Target, a WXG100 family type VII secretion target from Actinomycetota: MKQHDISCAATQRRMSMAGDMLVMSKSQMEQLAVIFARQKETAEGVISAIGAGIDGTTWQGARAERFRQLWETEFRPNLRALCDALGEHSAFITAELQAGVSALDTV

Starting design, an 81-residue minibinder: MSDDEKAIAFLKIVLEGFYKFADILKETGEAYEKYAPGYKEGKEAVKEAQELLNRQIEGLKEFLEEAIEEHERKKRRRARQ

Predicted structure:
Amino acid sequence: MKQHDISCAATQRRMSMAGDMLVMSKSQMEQLAVIFARQKETAEGVISAIGAGIDGTTWQGARAERFRQLWETEFRPNLRALCDALGEHSAFITAELQAGVSALDTV
Amino acid sequence: MSDDEKAIAFLKIVLEGFYKFADILKETGEAYEKYAPGYKEGKEAVKEAQELLNRQIEGLKEFLEEAIEEHERKKRRRARQ
């Protein structure tokens, strides 16, 4: 993360991902930002909906207890980690896009 | 609704949620390929996330298959009486 910021101290903007990819227009960056915002909202909604369903289900028995245990110890933590990773990547891409990825070489 | 029918209905809803999550990851990968093709770290992270999610989907499908099979087994027993 911080290593990518350090590279901007050089005068060579074009050596980063954005420098070789000046084809990324303002419209493309805006589309990417919209996609990331939608992805984050949908992912959080999915996790919440499944959790509410588990809390509200009347399914009982040994199989239900095995599922609840697996949900608590594996599925929910893994989905949460995925959602958090999406948010972190989305934030980094959005910041990169707003910081100057759309800029053409002004020379 | 029987316990098996409750389990089947519930697990289908859960699995549909996981498939929506898989669609999100597919869209993320496509967005990186289209708008940031040189961002290899992001593409690798998406692939790792997809692999993890697919393993979870397989586990959920096993639970669903077990519930369906148990339900069908009970139906066959009742039909023989």
């Amino acid at each position: 993360m911080k290593q990518h910021d350090i590279s901007c101290a050089a005068t060579q903007r074009r050596m980063s991902m954005a420098g070789d990819m000046l084809v990324m227009s303002k419209s493309q960056m805006e589309q990417l930002a919209v996609i990331f915002a939608r992805q984050k909202e949908t992912a959080e909604g999915v996790i919440s909906a499944i959790g509410a369903g588990i809390d509200g289900t009347t399914w009982q028995g040994a199989r239900a207890e095995r599922f609840r245990q697996l949900w608590e110890t594996e599925f929910r933590p893994n989905l949460r980690a995925l959602c958090d990773a999406l948010g972190e990547h989305s934030a980094f891409i959005t910041a990169e896009l707003q910081a100057g990825v759309s800029a053409l070489d002004t020379v | 609704m029987s316990d098996d029918e409750k389990a089947i209905a519930f697990l289908k809803i859960v699995l549909e949620g996981f498939y929506k999550f898989a669609d999100i990851l597919k869209e993320t990968g496509e967005a990186y390929e289209k708008y940031a093709p040189g961002y290899k770290e992001g593409k690798e992270a998406v692939k790792e996330a997809q692999e993890l999610l697919n393993r979870q989907i397989e586990g959920l499908k096993e639970f669903l298959e077990e519930a369906i099979e148990e339900h069908e087994r009970k139906k066959r027993r009742r039909a023989r009486q």

The site was a long, mostly hydrophobic face of the target's helices. Binder helix 1 ran along it, from the target loop around W59, past target I50, V46 and F36, to target Q28. Binder helix 2 lay against target N78, F75 and F67 and reached target R63 and R66. All structures and binding effects described here were computed, and none was measured. Each step made one substitution in the template, meaning the best design up to that point.

In step 1, Q to Y at position 56 was predicted to preserve the template's affinity for the target. The glutamine, in binder helix 2, had rested on target F75. The tyrosine kept that contact and added hydrogen bonds to target E74 and N78. These may only have repaid the cost of taking polar groups out of water, and Q56 stayed.

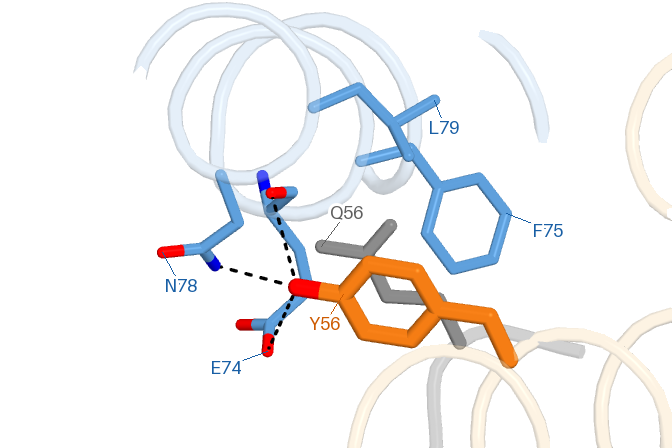
Q to Y at binder position 56, with the old side chain in gray, the new one in orange and target E74, F75, N78 and L79 in blue. These views use one predicted model apiece and draw its polar contacts as dashes; some don't hold up in repeat predictions, and the text doesn't count them.

Computed affinity after step 2, F to Y at position 21, stood level with that of the template. Either ring reached from binder helix 1 in among target A43, V46, I47, L79 and L82, and the new hydroxyl bonded to the backbone of target L79. The shared aromatic packing probably mattered more than that bond. F21 was retained.

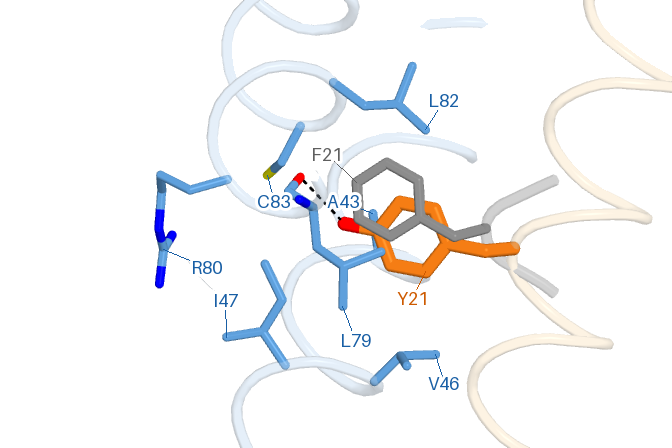
F to Y at binder position 21, among target A43, V46, I47, L79 and L82.

Step 3, T to L at position 28, produced modelled binding equivalent to the template's. In binder helix 1, the threonine's hydrogen bond to target Q39 gave way to leucine packing against target F36, Q39 and L86, while binder E27 picked up a bond to target Q39. The exchange appeared to be an even one and was not kept.

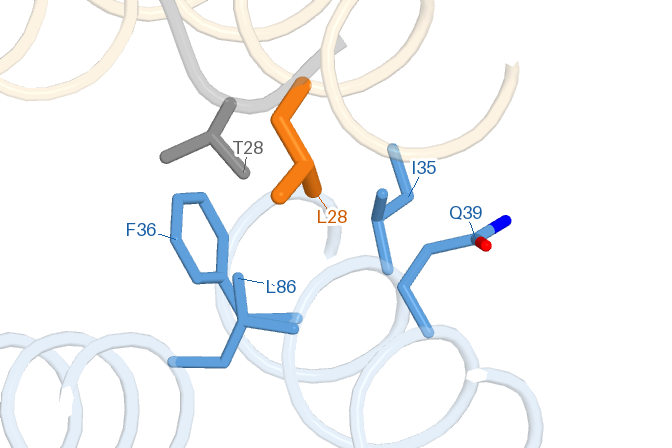
T to L at binder position 28, with target I35, F36, Q39 and L86.

In step 4, G to I at position 17 was predicted to reduce affinity relative to the template. The glycine in binder helix 1 had only grazed target V46, whereas isoleucine pressed against target V46 and I50. A bulky, branched side chain may have crowded a spot where the helices passed closely, so the glycine stayed.

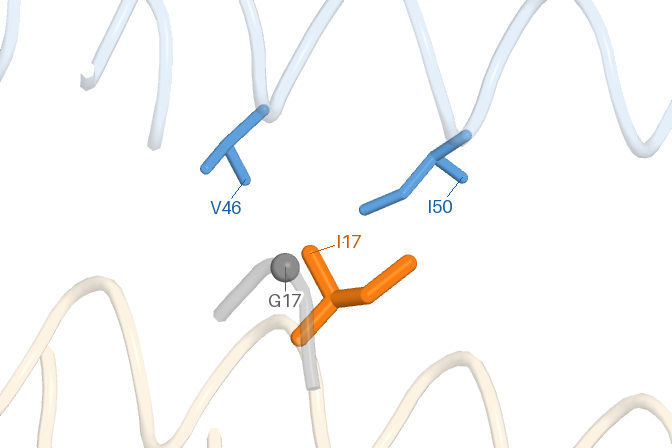
G to I at binder position 17, facing target V46 and I50.

Expected affinity after step 5, A to M at position 36, was about the same as the template's. The alanine, in the binder loop, had lightly brushed target M24, and methionine stretched out to target M17, D20 and L32. Pinning down so flexible a side chain may have offset the extra contact. The template was unchanged.

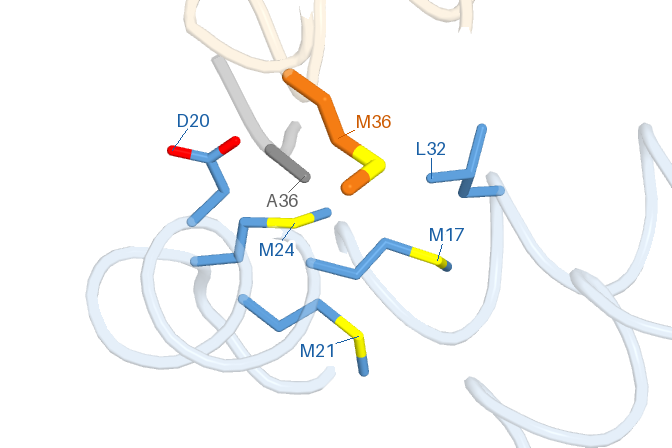
A to M at binder position 36, near target M17, D20, M24 and L32.

Step 6, D to L at position 3, gave predicted binding comparable to the template's and was set aside. Near the start of binder helix 1, aspartate had made only glancing contact with target W59 and Q60, and leucine did no more with target T58. Elsewhere, binder E70 gained a salt bridge to target R63 and binder Y35 lost its hydrogen bond to target Q31. The leucine apparently found little surface to bury.

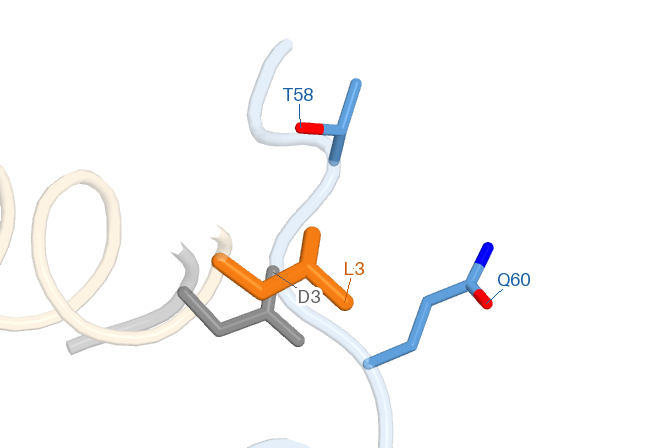
D to L at binder position 3, beside target T58 and Q60.

In step 7, L to M at position 60 was predicted to leave affinity near the template's. From binder helix 2, leucine had leaned on target F67, and methionine spanned target F67 and F75. Either hydrophobic side chain seemed to suit this aromatic patch, and L60 remained.

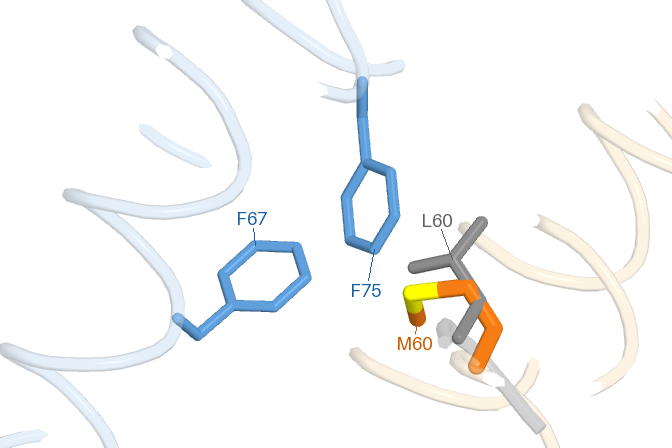
L to M at binder position 60, with target F67 and F75.

Modelled affinity after step 8, D to S at position 3, stood below that of the template. Serine kept only the aspartate's faint touch on target W59, and binder F10 lost its packing against that tryptophan. Since leucine had been tolerated, loss of charge alone was an unlikely cause, and a shift in how this end of the helix sat was more plausible. The serine was dropped.

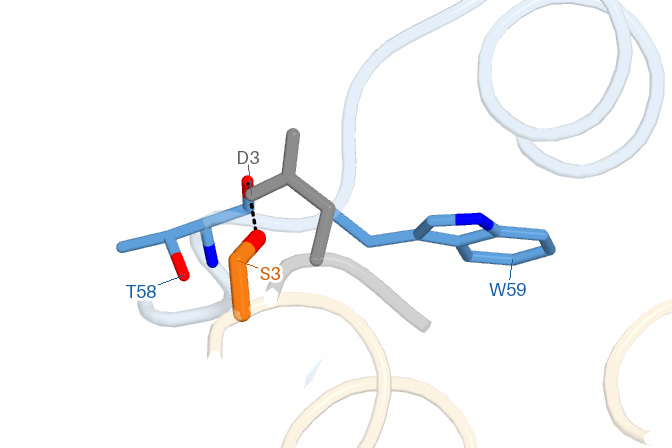
D to S at binder position 3, with the old binder laid onto the new pose beside target T58 and W59.

Step 9, D to E at position 3, produced tighter predicted binding than the template. Where aspartate had scarcely reached the target loop, glutamate lay against target Q60 and hydrogen-bonded to its backbone. Binder K6 also settled onto target W59. The extra methylene probably gave the same acidic group the reach it needed, and E3 became part of the template.

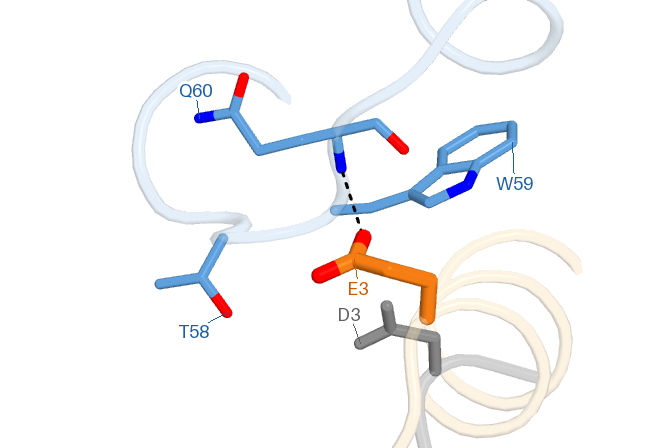
D to E at binder position 3, with target T58, W59 and Q60.

In step 10, G to Y at position 38 was predicted to preserve the affinity of this new template. The glycine, in the binder loop, had no consistent partner on the target, and tyrosine merely skimmed target D20 and V23. The position seemed too peripheral for a ring to help, and G38 stayed.

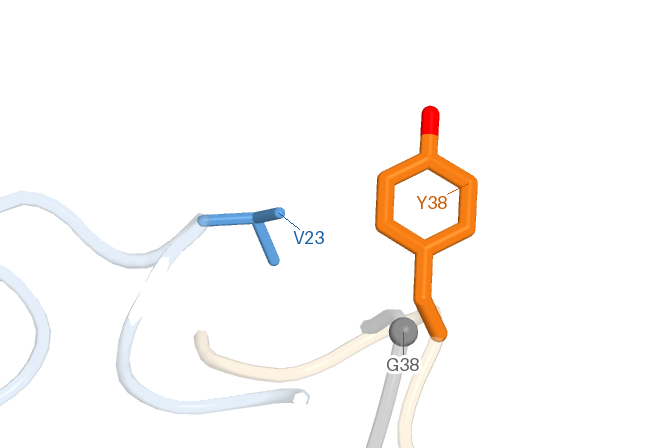
G to Y at binder position 38, near target V23.

Computed affinity after step 11, Y to T at position 35, stood roughly level with the template's. At the end of binder helix 1, tyrosine had covered target Q28, Q31 and L32 and hydrogen-bonded to Q31. Threonine touched only target Q28 and L32. Binder F21 also lost contact with target V46, and binder T28 its bond to target Q39. The tolerance suggested that this ring contributed little, though the substitution was not adopted.

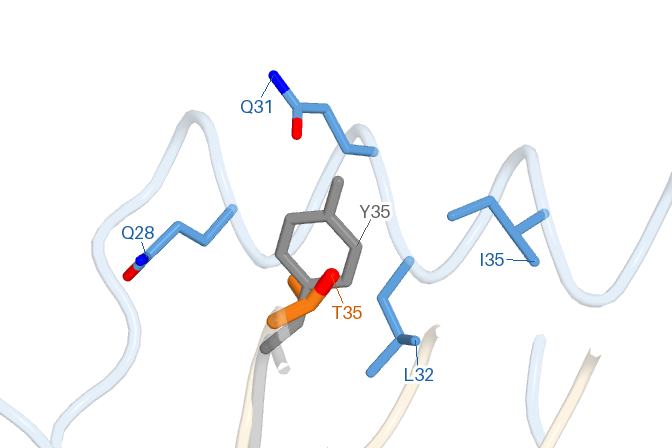
Y to T at binder position 35, with target Q28, Q31, L32 and I35.

Step 12, L to Y at position 11, yielded modelled binding on a par with the template's. Both side chains, in binder helix 1, lay against target W59 and F67. With tyrosine, binder F10 lost touch with target G53, and binder F63 and E66 with target R66. The ring apparently fitted after some rearrangement but offered no advantage, so L11 was kept.

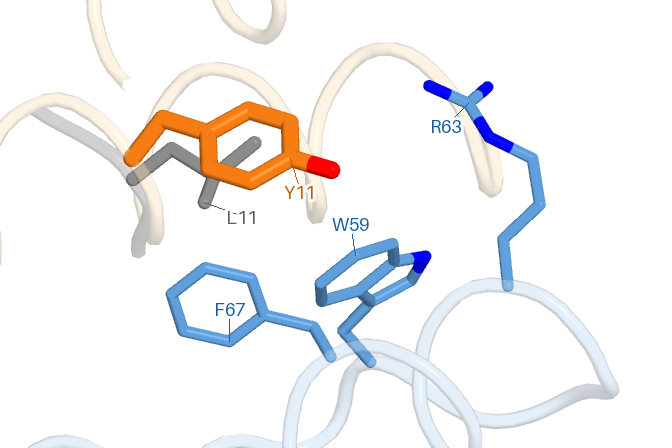
L to Y at binder position 11, with target W59, R63 and F67.

In step 13, Y to F at position 32 was predicted to lower affinity compared with the template. There, this tyrosine of binder helix 1 had rested on target F36 and hydrogen-bonded to target H89. Phenylalanine contacted target L32 and F36 but had no hydroxyl to offer the histidine. Binder Y39 took over bonding to target H89 and met target F92, which seemingly did not make up the loss. Y32 stayed.

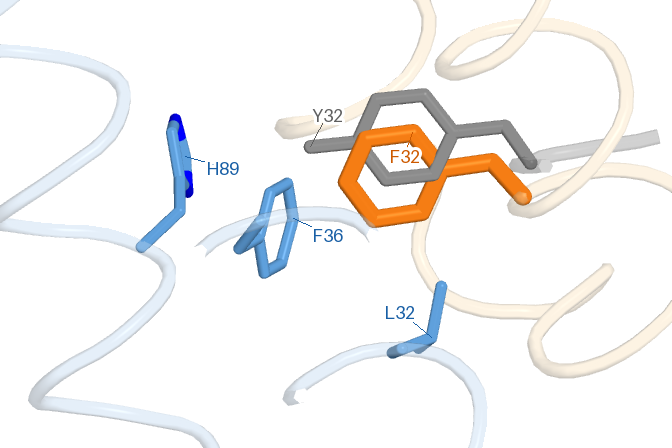
Y to F at binder position 32, with target L32, F36 and H89.

Predicted affinity after step 14, F to Y at position 10, stood far below that of the template. The phenylalanine in binder helix 1 had nestled among target G53, I54, W59 and F67. Tyrosine hydrogen-bonded to the backbone of target I50 and I54 but lost target F67, and binder K6 came away from target T58 and W59. Making room for a hydroxyl in this snug, nonpolar pocket probably displaced the ring and disturbed the neighboring contacts. The substitution was discarded.

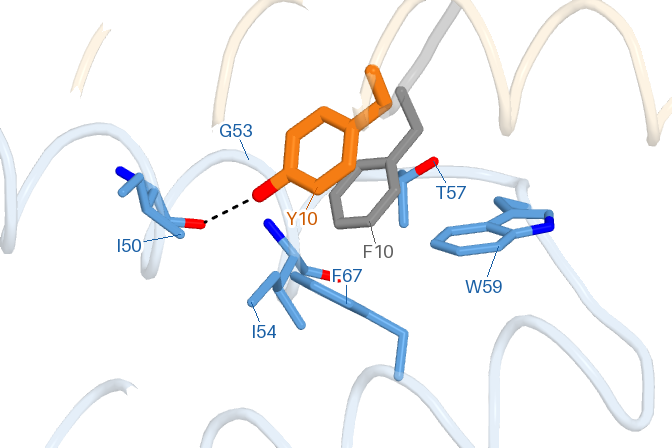
F to Y at binder position 10, among target I50, G53, I54, T57, W59 and F67.

Step 15, T to P at position 28, produced tighter computed binding than the template and was carried forward. Threonine had touched target F36 and bonded to target Q39, while proline fitted against target F36, Q39 and L86. Binder F21 and L25 gained contact with target C83 and L86, respectively, and binder E27 bonded to target Q39. Leucine at position 28 had reached the same target residues as proline without benefit, so those contacts alone did not explain the gain. Proline usually strains a helix, but here its compact ring or a slight bend may have seated its neighbors better.

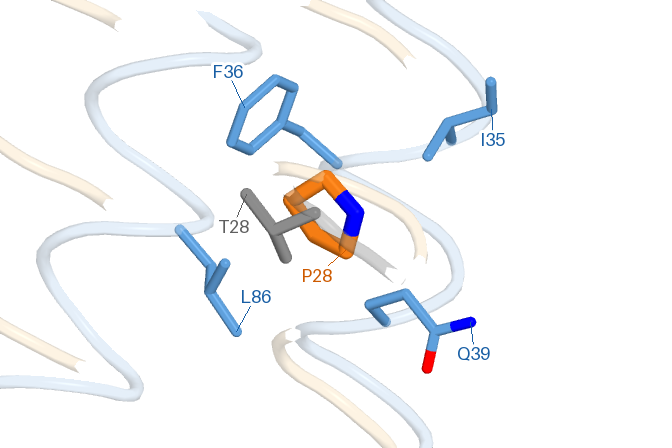
T to P at binder position 28, with target I35, F36, Q39 and L86.

In step 16, L to M at position 53 was predicted to enhance affinity over the template, and it too was kept. From binder helix 2, leucine had reached only target L82, whereas methionine met target L79 as well. Binder K20 and A67 gained contact with target V46 and R63, respectively, while binder K6 lost target T58 and binder F21 lost target C83. The longer, unbranched side chain probably filled the space beside the target leucines more completely.

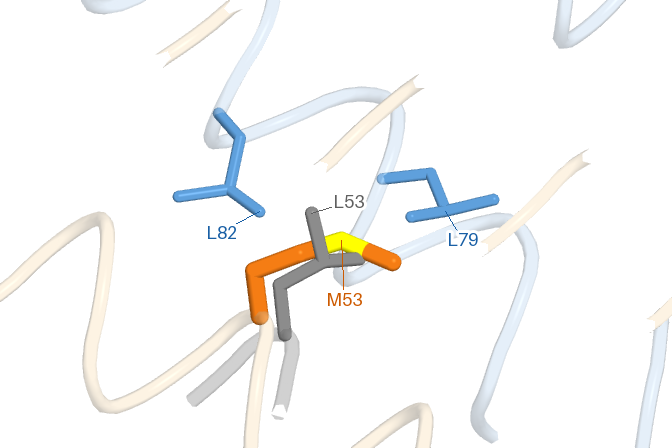
L to M at binder position 53, facing target L79 and L82.

The best design overall carried E3, P28 and M53, and its predicted binding ranked far above that of the start: MSEDEKAIAFLKIVLEGFYKFADILKEPGEAYEKYAPGYKEGKEAVKEAQELMNRQIEGLKEFLEEAIEEHERKKRRRARQ

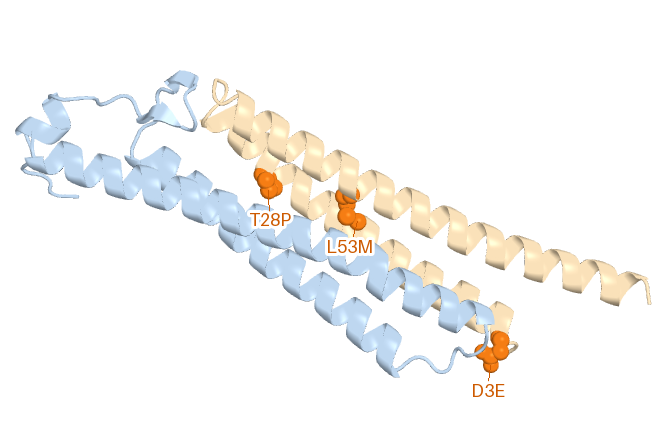
The whole final complex, with the target in pale blue, the binder in pale orange and the side chains that differ from the start as orange spheres.

For this target, the predictions favored a long hydrophobic stripe with well-placed polar groups at its edges. In the confidently modelled final interface, binder F10, L11, V14, F18, F21 and I24 formed the core, supported from helix 2 by M53, L60 and F63. Binder E27 and E66 paired with target R38 and R66, although neither was varied. Within the binder, the preferred side chains were phenylalanine at position 10, glutamate at 3 to reach the backbone of target Q60, proline at 28, tyrosine at 32 to bond with target H89, and methionine at 53 to span target L79 and L82. Binder positions 11, 21, 35, 36, 38, 56 and 60 each tolerated the alternative tried, so added contact was no guarantee of a predicted gain. The predictions disfavored serine at binder position 3, the bulk of isoleucine in place of glycine at 17, removal of the hydroxyl at 32 and, most strongly, addition of one at 10.